# Reading a Minibinder Interface One Substitution at a Time

The target is the antitoxin SocA-like Panacea domain-containing protein from Spongiibacter. Every structure and every binding outcome described below was computed, not measured in a laboratory.

Target sequence: MTTFQDVSAYILHLADRAGIQVSNLKLQKLVYYCQGFSLGVTGKPLFDEEIVAWEHGPVVEPLYHQYKQFGKSPIPAPSIFQFNEDVFDDIQQDLIADVVNVFGREGAWSLREMTHKETTWLAHSADGKSGDGTVITKEELATFFRGNMPDQDYFDSFVQSANSITPENLVQIPDAISTAEDFVAWLKKA

Starting minibinder sequence, the first baseline: MSRLMRLMSRRNAEEIVKSYYEIIKPKQMEEAGGESDVTLFVDAEPLEAMREFLKKYEEEEEEERR

Here is the predicted structure of the unmutated complex.
Amino acid sequence: MTTFQDVSAYILHLADRAGIQVSNLKLQKLVYYCQGFSLGVTGKPLFDEEIVAWEHGPVVEPLYHQYKQFGKSPIPAPSIFQFNEDVFDDIQQDLIADVVNVFGREGAWSLREMTHKETTWLAHSADGKSGDGTVITKEELATFFRGNMPDQDYFDSFVQSANSITPENLVQIPDAISTAEDFVAWLKKA
Amino acid sequence: MSRLMRLMSRRNAEEIVKSYYEIIKPKQMEEAGGESDVTLFVDAEPLEAMREFLKKYEEEEEEERR
């Protein structure tokens, strides 16, 4: 299990390489999207700490306090000795990089406004303007980020098909196919 | 949101297809009594649907590169 410190350090590293400035508020939103998409895409969290619904959107509370001293100012990039990207597998590294590439150039307030329109935060706000401080569960995050993928119908269909294979129209998988990666590559060639 | 959804959907599409394989392989090995030399099969209809699913995101990736 990676940590929220691992995720935040990697975000700050990638943002620095891309020339993107990251404040504490922006970092909270980027970490939130990383966790949400990890849960939606892979079913696995990047960290165990809970995300809570604050006034300015979803927050990992201990992460907020770690960078509180910078206020609204950009957080400095970590040195190469302060993080280890090898704690992430290839999918996790790509996911975090994609979040930074897509959301990282948004302003912190713009990201805050985006989270205020999402059911994850809205379910924890009576007035749609202030969070109630309660936990946005990993189940809520997984459901929201999975349900906002355009191919949920394909996912459900494939899982159901895999559980009930029938003998009528079978195709032999070539013996050379020994891994899931080989299976995907084989389908792409055909 | 739409850009990230497309990028994550391409990666998600491959993970979904990988998950299908990871479900059928142990089930078919178990049905064959745990033999090491087991020929694996897939239903033709879901196979074609998976091909079209993967192809769809390859075409969208090409359009975004333009």

## 1. E58->R

E58 sat near the end of the binder's second helix, where it made only marginal contact with K188 of the target. The substitution reversed its charge. In comparison to the baseline, the binder carrying E58->R showed essentially no change in predicted affinity for the target, and the baseline was kept. In the model, the side chain of R58 hydrogen-bonded to the backbone of target K188. That new bond may have offset the placing of two positive side chains near each other.

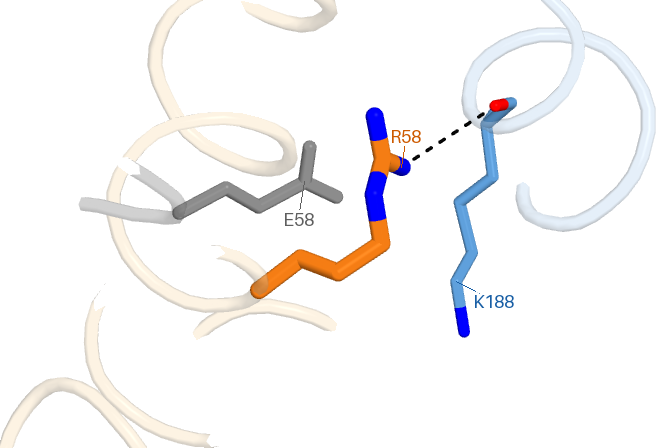
Close-up of E58->R beside target K188, with the old side chain in gray, the new one in orange and the target's residues in blue. The close-ups each come from a single predicted structure, whose polar contacts are dashed; the text goes by what most predictions agree on, which may be fewer bonds.

## 2. L4->F

L4, near the start of the binder's first helix, lay against F37, D98, V102 and F103 of the target, a mostly nonpolar patch. The substitution exchanged one nonpolar side chain for a larger, aromatic one. Predicted binding by the L4->F variant resembled that of the baseline, which stayed in place. The model did not place F4 reliably, so the contacts cannot explain the result.

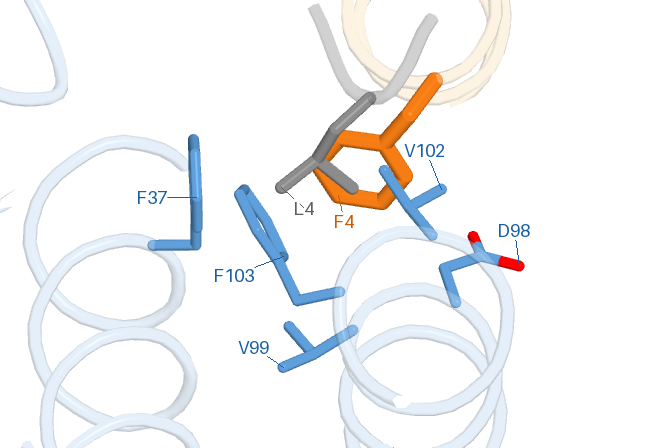
Close-up of L4->F, laid onto the earlier design's pose, with target residues F37, D98, V99, V102 and F103.

## 3. N12->L/E15->R/I16->W/F41->Y

Three of these substitutions fell in the first helix and one in the first strand. N12 touched target M149, E15 had no steady partner, I16 rested on target F155 and F158, and F41 covered target L170 and Q172. Provided N12->L/E15->R/I16->W/F41->Y was present, the binder's hold on the target was predicted to tighten greatly, and this mutant became the new baseline.

L12 now reached target V41, M149 and P150, while W16 covered target P150, Q152 and F155. R15 formed salt bridges with target D94 and D98, and Y41 kept the contacts of F41. Elsewhere, binder R3 gained a salt bridge with target E106. Added nonpolar surface and a positive charge facing two acids plausibly helped, but the mutant does not show which substitution mattered most.

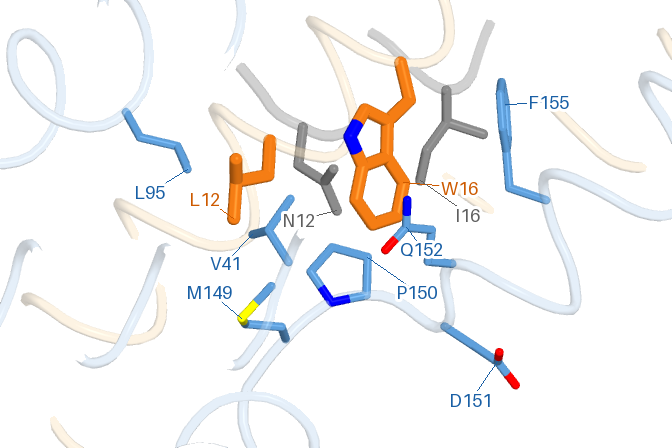
Close-up of I16->W and N12->L with target residues V41, L95, M149, P150, D151, Q152 and F155.

## 4. M5->A

In the new baseline, M5 of the first helix nestled among target F37, F103, F145 and N148. The substitution cut this long nonpolar side chain back to a single methyl group. In comparison to the baseline, the binder carrying M5->A showed a large predicted loss of affinity for the target, and it was not carried forward. A5 only grazed target N148. Since nothing else was changed, the loss probably reflects the missing nonpolar contact with the three phenylalanines.

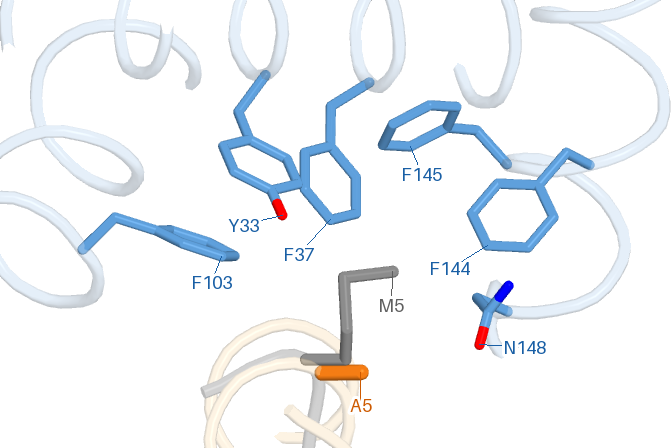
Close-up of M5->A with target residues Y33, F37, F103, F144, F145 and N148.

## 5. Y20->I

Y20, midway along the first helix, touched target V159, A162 and F183. The substitution replaced an aromatic ring bearing a hydroxyl with a smaller, wholly nonpolar side chain. Predicted binding by the Y20->I variant surpassed that of the baseline by a plain margin, so the mutant became the baseline.

I20 kept target V159 and A162, gave up F183 and gained F155. Nearby, binder P46 settled against target S161 and A162, and binder M50 reached target L187. A compact nonpolar side chain may simply suit this nonpolar surface better than tyrosine.

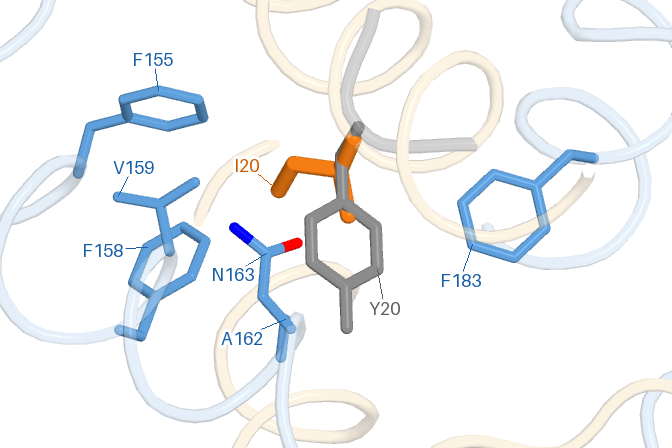
Close-up of Y20->I with target residues F155, F158, V159, A162, N163 and F183.

## 6. L4->P

Position 4 was revisited. In the current baseline, L4 lay against target V102, F103, E106 and M114. Provided L4->P was present, the binder's hold on the target was predicted to stay about the same, and the baseline did not change. P4 retained F103, E106 and M114 but lost V102, and the salt bridge between binder R3 and target E106 disappeared. The nonpolar contact that survived may have been enough to compensate.

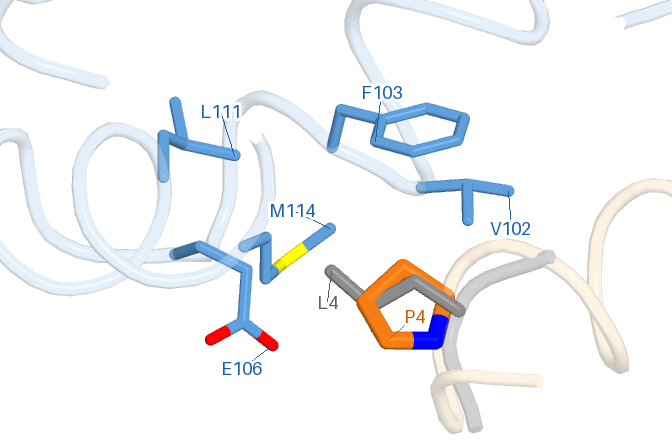
Close-up of L4->P with target residues V102, F103, E106, L111 and M114.

## 7. S9->Q

S9, on the first helix, was small and polar. Its side chain hydrogen-bonded to the backbone of target N148, and it also touched target P150. The substitution kept the polarity but added length. In comparison to the baseline, the binder carrying S9->Q showed a plain predicted loss of affinity for the target and was set aside. Q9 made only slight contact with target M149, and binder M1 and M5 both lost their contact with N148. The longer side chain probably did not fit where serine had.

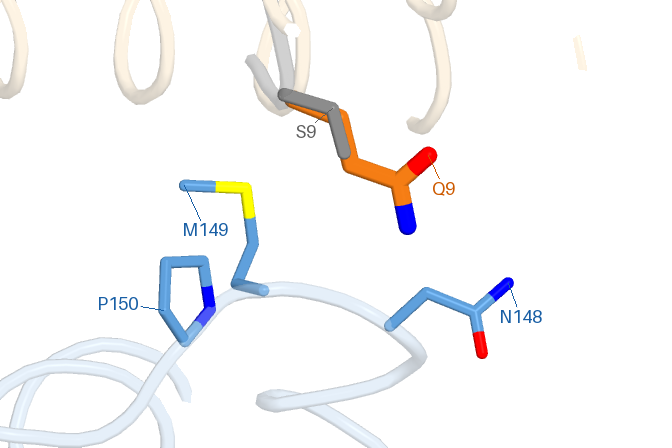
Close-up of S9->Q with target residues N148, M149 and P150.

## 8. M8->H/W16->N/I23->T/M50->V

M8 touched target F37, D98 and F103; W16 covered M149, P150, Q152 and F155; I23 met N163; and M50, on the second helix, reached F158, F183 and L187. Predicted binding by the M8->H/W16->N/I23->T/M50->V variant trailed that of the baseline by a wide margin, and the baseline stood. None of the four new side chains was placed reliably, so their contacts cannot be compared. All four substitutions removed nonpolar bulk, which is a likely cause, though their shares cannot be separated.

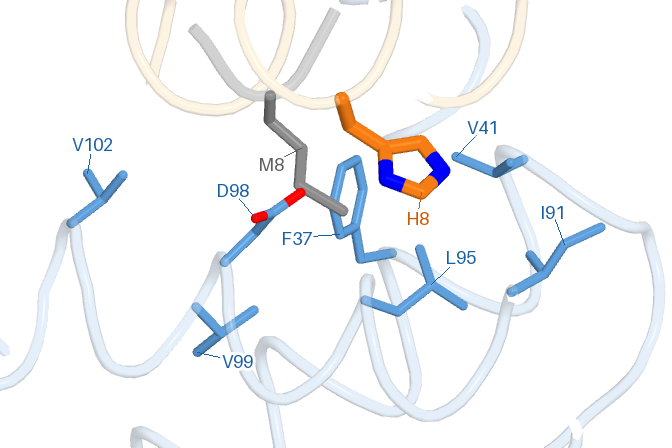
Close-up of M8->H with target residues F37, V41, I91, L95, D98, V99 and V102.

## 9. L12->R/W16->I/Y21->F/L47->A

L12 touched target F37, V41 and P150, and W16 covered M149, P150, Q152 and F155. The side chain of Y21 hydrogen-bonded to the backbone of target I177 while its ring lay along I177 to A180 and F183. L47, on the second helix, met V171, W186 and L187. Provided L12->R/W16->I/Y21->F/L47->A was present, the binder's hold on the target was predicted to loosen greatly, and the baseline remained.

R12 hydrogen-bonded to the backbone of target V41 and P150, but I16 kept only F155, F21 lost the hydrogen bond, and A47 merely brushed L187. Reduced nonpolar contact probably contributed, with no single substitution identifiable as the cause.

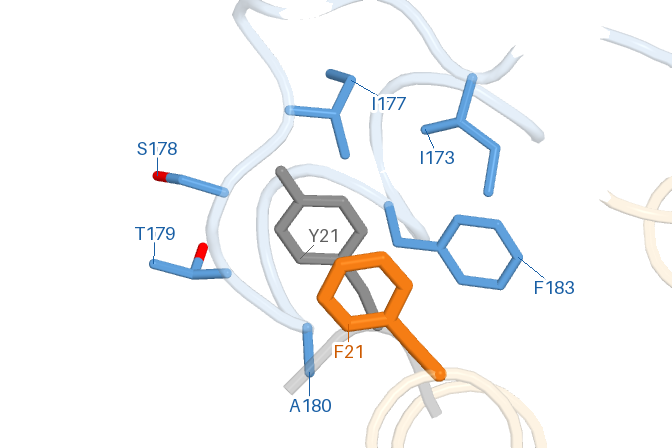
Close-up of Y21->F with target residues I173, I177, S178, T179, A180 and F183.

## 10. M1->N/L40->W/Y41->L/E58->Y

M1 touched target N148. L40, in a loop, paired with target I173 through its backbone and covered it with its side chain. Y41 lay on target L170 and Q172, and E58 now formed a salt bridge with target K188. In comparison to the baseline, the binder carrying M1->N/L40->W/Y41->L/E58->Y showed a large predicted loss of affinity for the target and was not adopted. W40 and L41 kept the contacts of their predecessors, whereas N1 and Y58 had no steady partner. The lost salt bridge may have played a part, but the contacts hardly account for so large a drop.

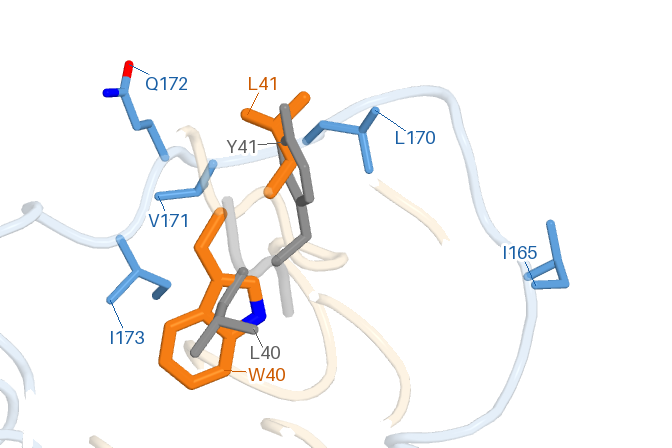
Close-up of Y41->L and L40->W with target residues I165, L170, V171, Q172 and I173.

## 11. S9->G/K27->R/L40->R/A49->E

S9 held its hydrogen bond to the backbone of target N148, K27 made a similar one to target N163, L40 paired with target I173, and A49 rested on target F158. Predicted binding by the S9->G/K27->R/L40->R/A49->E variant trailed that of the baseline by a wide margin, so the baseline was retained. R27 preserved its bond, and R40 even added hydrogen bonds to the backbone of target P174 and I177. G9, however, lost the serine's bond, and E49 set a charge against the aromatic F158. Either change could have hurt.

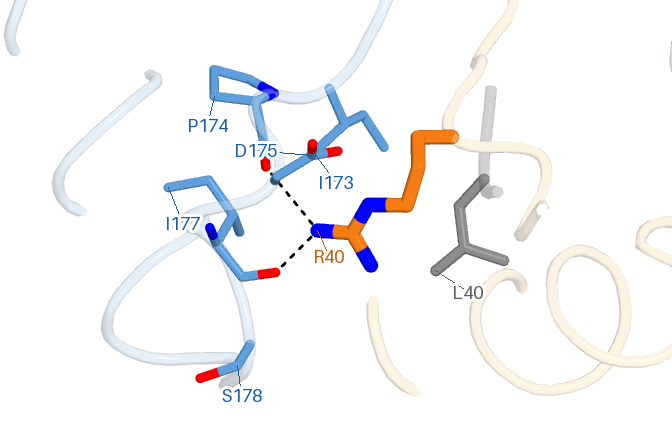
Close-up of L40->R with target residues I173, P174, D175, I177 and S178.

## 12. S9->L/R15->S/K18->R/I23->R

S9 bonded to target N148 as before, R15 bridged target D94 and D98, K18 bridged target E181, and I23 touched target N163. Provided S9->L/R15->S/K18->R/I23->R was present, the binder's hold on the target was predicted to loosen greatly, and the baseline was unchanged. R18 bridged D94 instead of E181, and R23 found a new salt bridge with D156. Yet L9 lost the hydrogen bond and S15 lost both salt bridges. Those losses may have outweighed the gains.

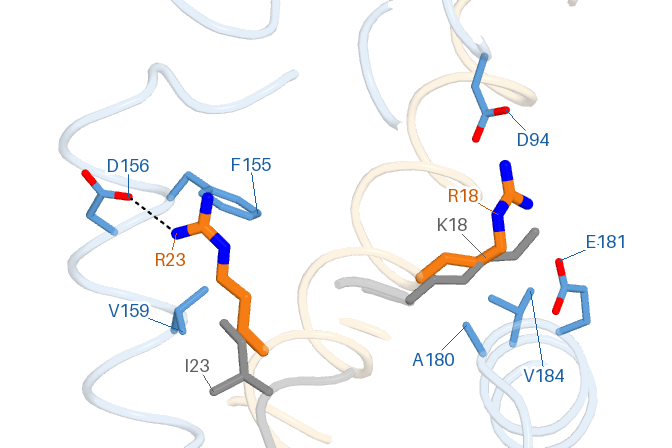
Close-up of K18->R and I23->R with target residues D94, F155, D156, V159, A180, E181 and V184.

## 13. M50->Q

M50, on the second helix, faced target F158, F183 and L187. The substitution kept a similar length but made the side chain polar. In comparison to the baseline, the binder carrying M50->Q showed a large predicted loss of affinity for the target, and it went no further. Q50 held on to F158 alone. A polar amide is probably a poor match for this nonpolar pocket.

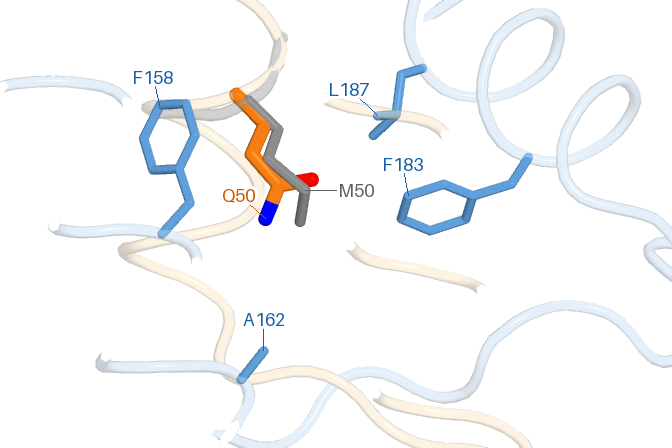
Close-up of M50->Q with target residues F158, A162, F183 and L187.

## 14. R15->N/I24->W/K27->L/Y41->V

R15 bridged target D94 and D98, I24 made slight contact with target A162 and N163, K27 hydrogen-bonded to the backbone of N163, and Y41 covered L170 and Q172. Predicted binding by the R15->N/I24->W/K27->L/Y41->V variant trailed that of the baseline by a wide margin, and the baseline held its place. N15 kept a hydrogen bond to D98 but no salt bridge, and L27 had no steady partner. W24 gained F158 and I173, while V41 kept its predecessor's contacts and added V171. Lost polar and charged contacts may be to blame, though the substitutions were not tested apart.

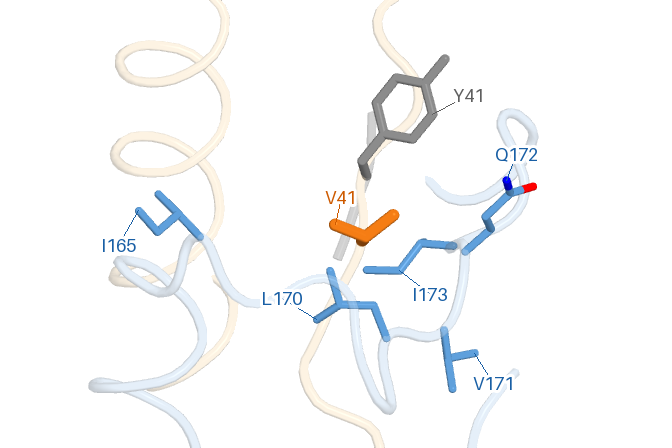
Close-up of Y41->V with target residues I165, L170, V171, Q172 and I173.

## 15. R11->E

R11, on the first helix, formed a salt bridge with target D98 and also touched target V102. The substitution reversed its charge. Provided R11->E was present, the binder's hold on the target was predicted to loosen by a plain amount, and the baseline was kept. E11 lay close to D98, so an attraction between opposite charges had probably given way to repulsion between like ones.

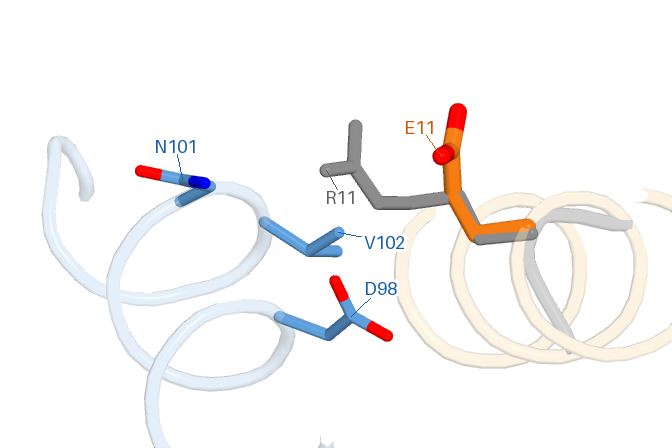
Close-up of R11->E with target residues D98, N101 and V102.

## 16. L7->M

L7, on the first helix, made only slight contact with target V102. The substitution exchanged one nonpolar side chain for a longer, more flexible one. In comparison to the baseline, the binder carrying L7->M showed essentially no change in predicted affinity for the target, and the baseline stayed. M7 made fuller contact with V102, but one more contact at the margin apparently counted for little.

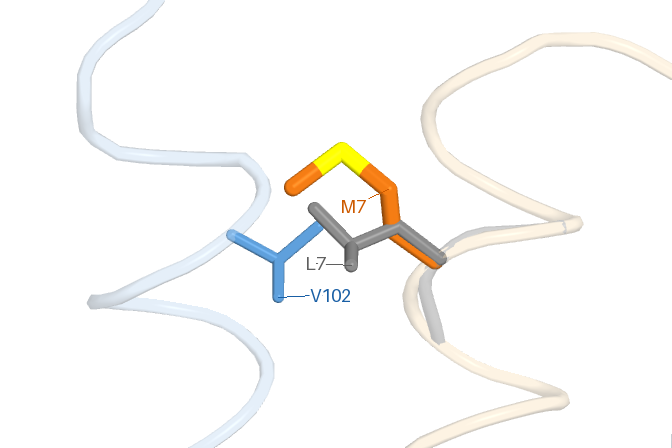
Close-up of L7->M with target residue V102.

## 17. A49->L

A49, on the second helix, rested on target F158. The substitution enlarged a small nonpolar side chain. Predicted binding by the A49->L variant resembled that of the baseline, which was again retained. L49 touched the same F158 and nothing new, which fits the unchanged prediction.

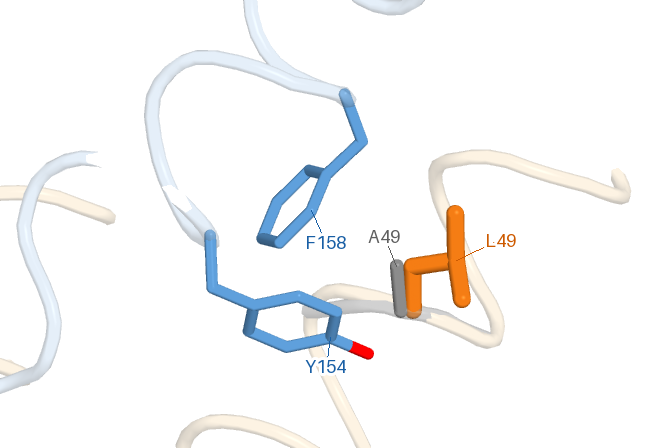
Close-up of A49->L with target residues Y154 and F158.

## The final design

The best design overall was the baseline established by Y20->I, which also carried N12->L/E15->R/I16->W/F41->Y. It was predicted to bind far better than the starting minibinder.

Final minibinder sequence: MSRLMRLMSRRLAERWVKSIYEIIKPKQMEEAGGESDVTLYVDAEPLEAMREFLKKYEEEEEEERR

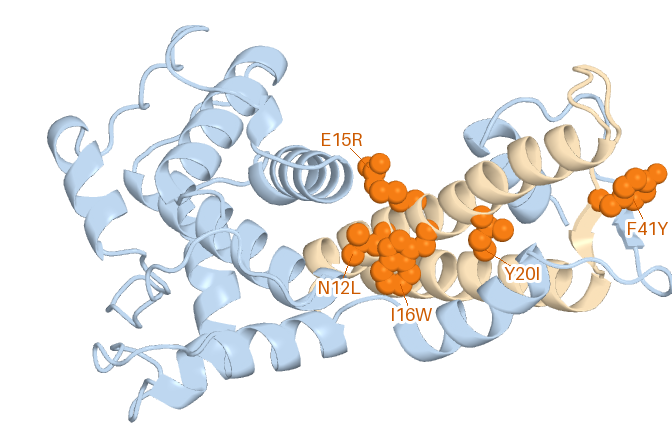
The whole final complex, with the target in pale blue, the binder in pale orange and the side chains that differ from the start as orange spheres.

## What this target wants from a binder

The clearest lessons come from positions changed alone. The predictions favor a long nonpolar side chain at position 5, among target F37, F103 and F145, and at position 50, against F158, F183 and L187. Shortening the first or making the second polar was costly. At position 20, isoleucine was preferred to tyrosine.

Charge matters along the first helix. The predictions favor a positive side chain at position 11, facing target D98, and disfavor an acid there. Arginine at position 15, near D94 and D98, looks useful too, but it was only ever changed in company. Position 9 favors serine: glutamine alone weakened predicted binding, and glycine and leucine appeared only in mutants that fared much worse.

Large nonpolar side chains at positions 12 and 16 are likely assets, though this rests on combined substitutions. The value of tyrosine at position 41 remains unsettled, since its replacements kept its contacts and were never tested alone.

Some positions appear tolerant. Phenylalanine or proline at 4, methionine at 7 and leucine at 49 changed little, as did arginine at 58 in the starting design. Overall, the predictions favor keeping nonpolar side chains on the target's nonpolar patches and positive ones opposite its acids, and avoiding polar replacements in the former and negative charge beside the latter.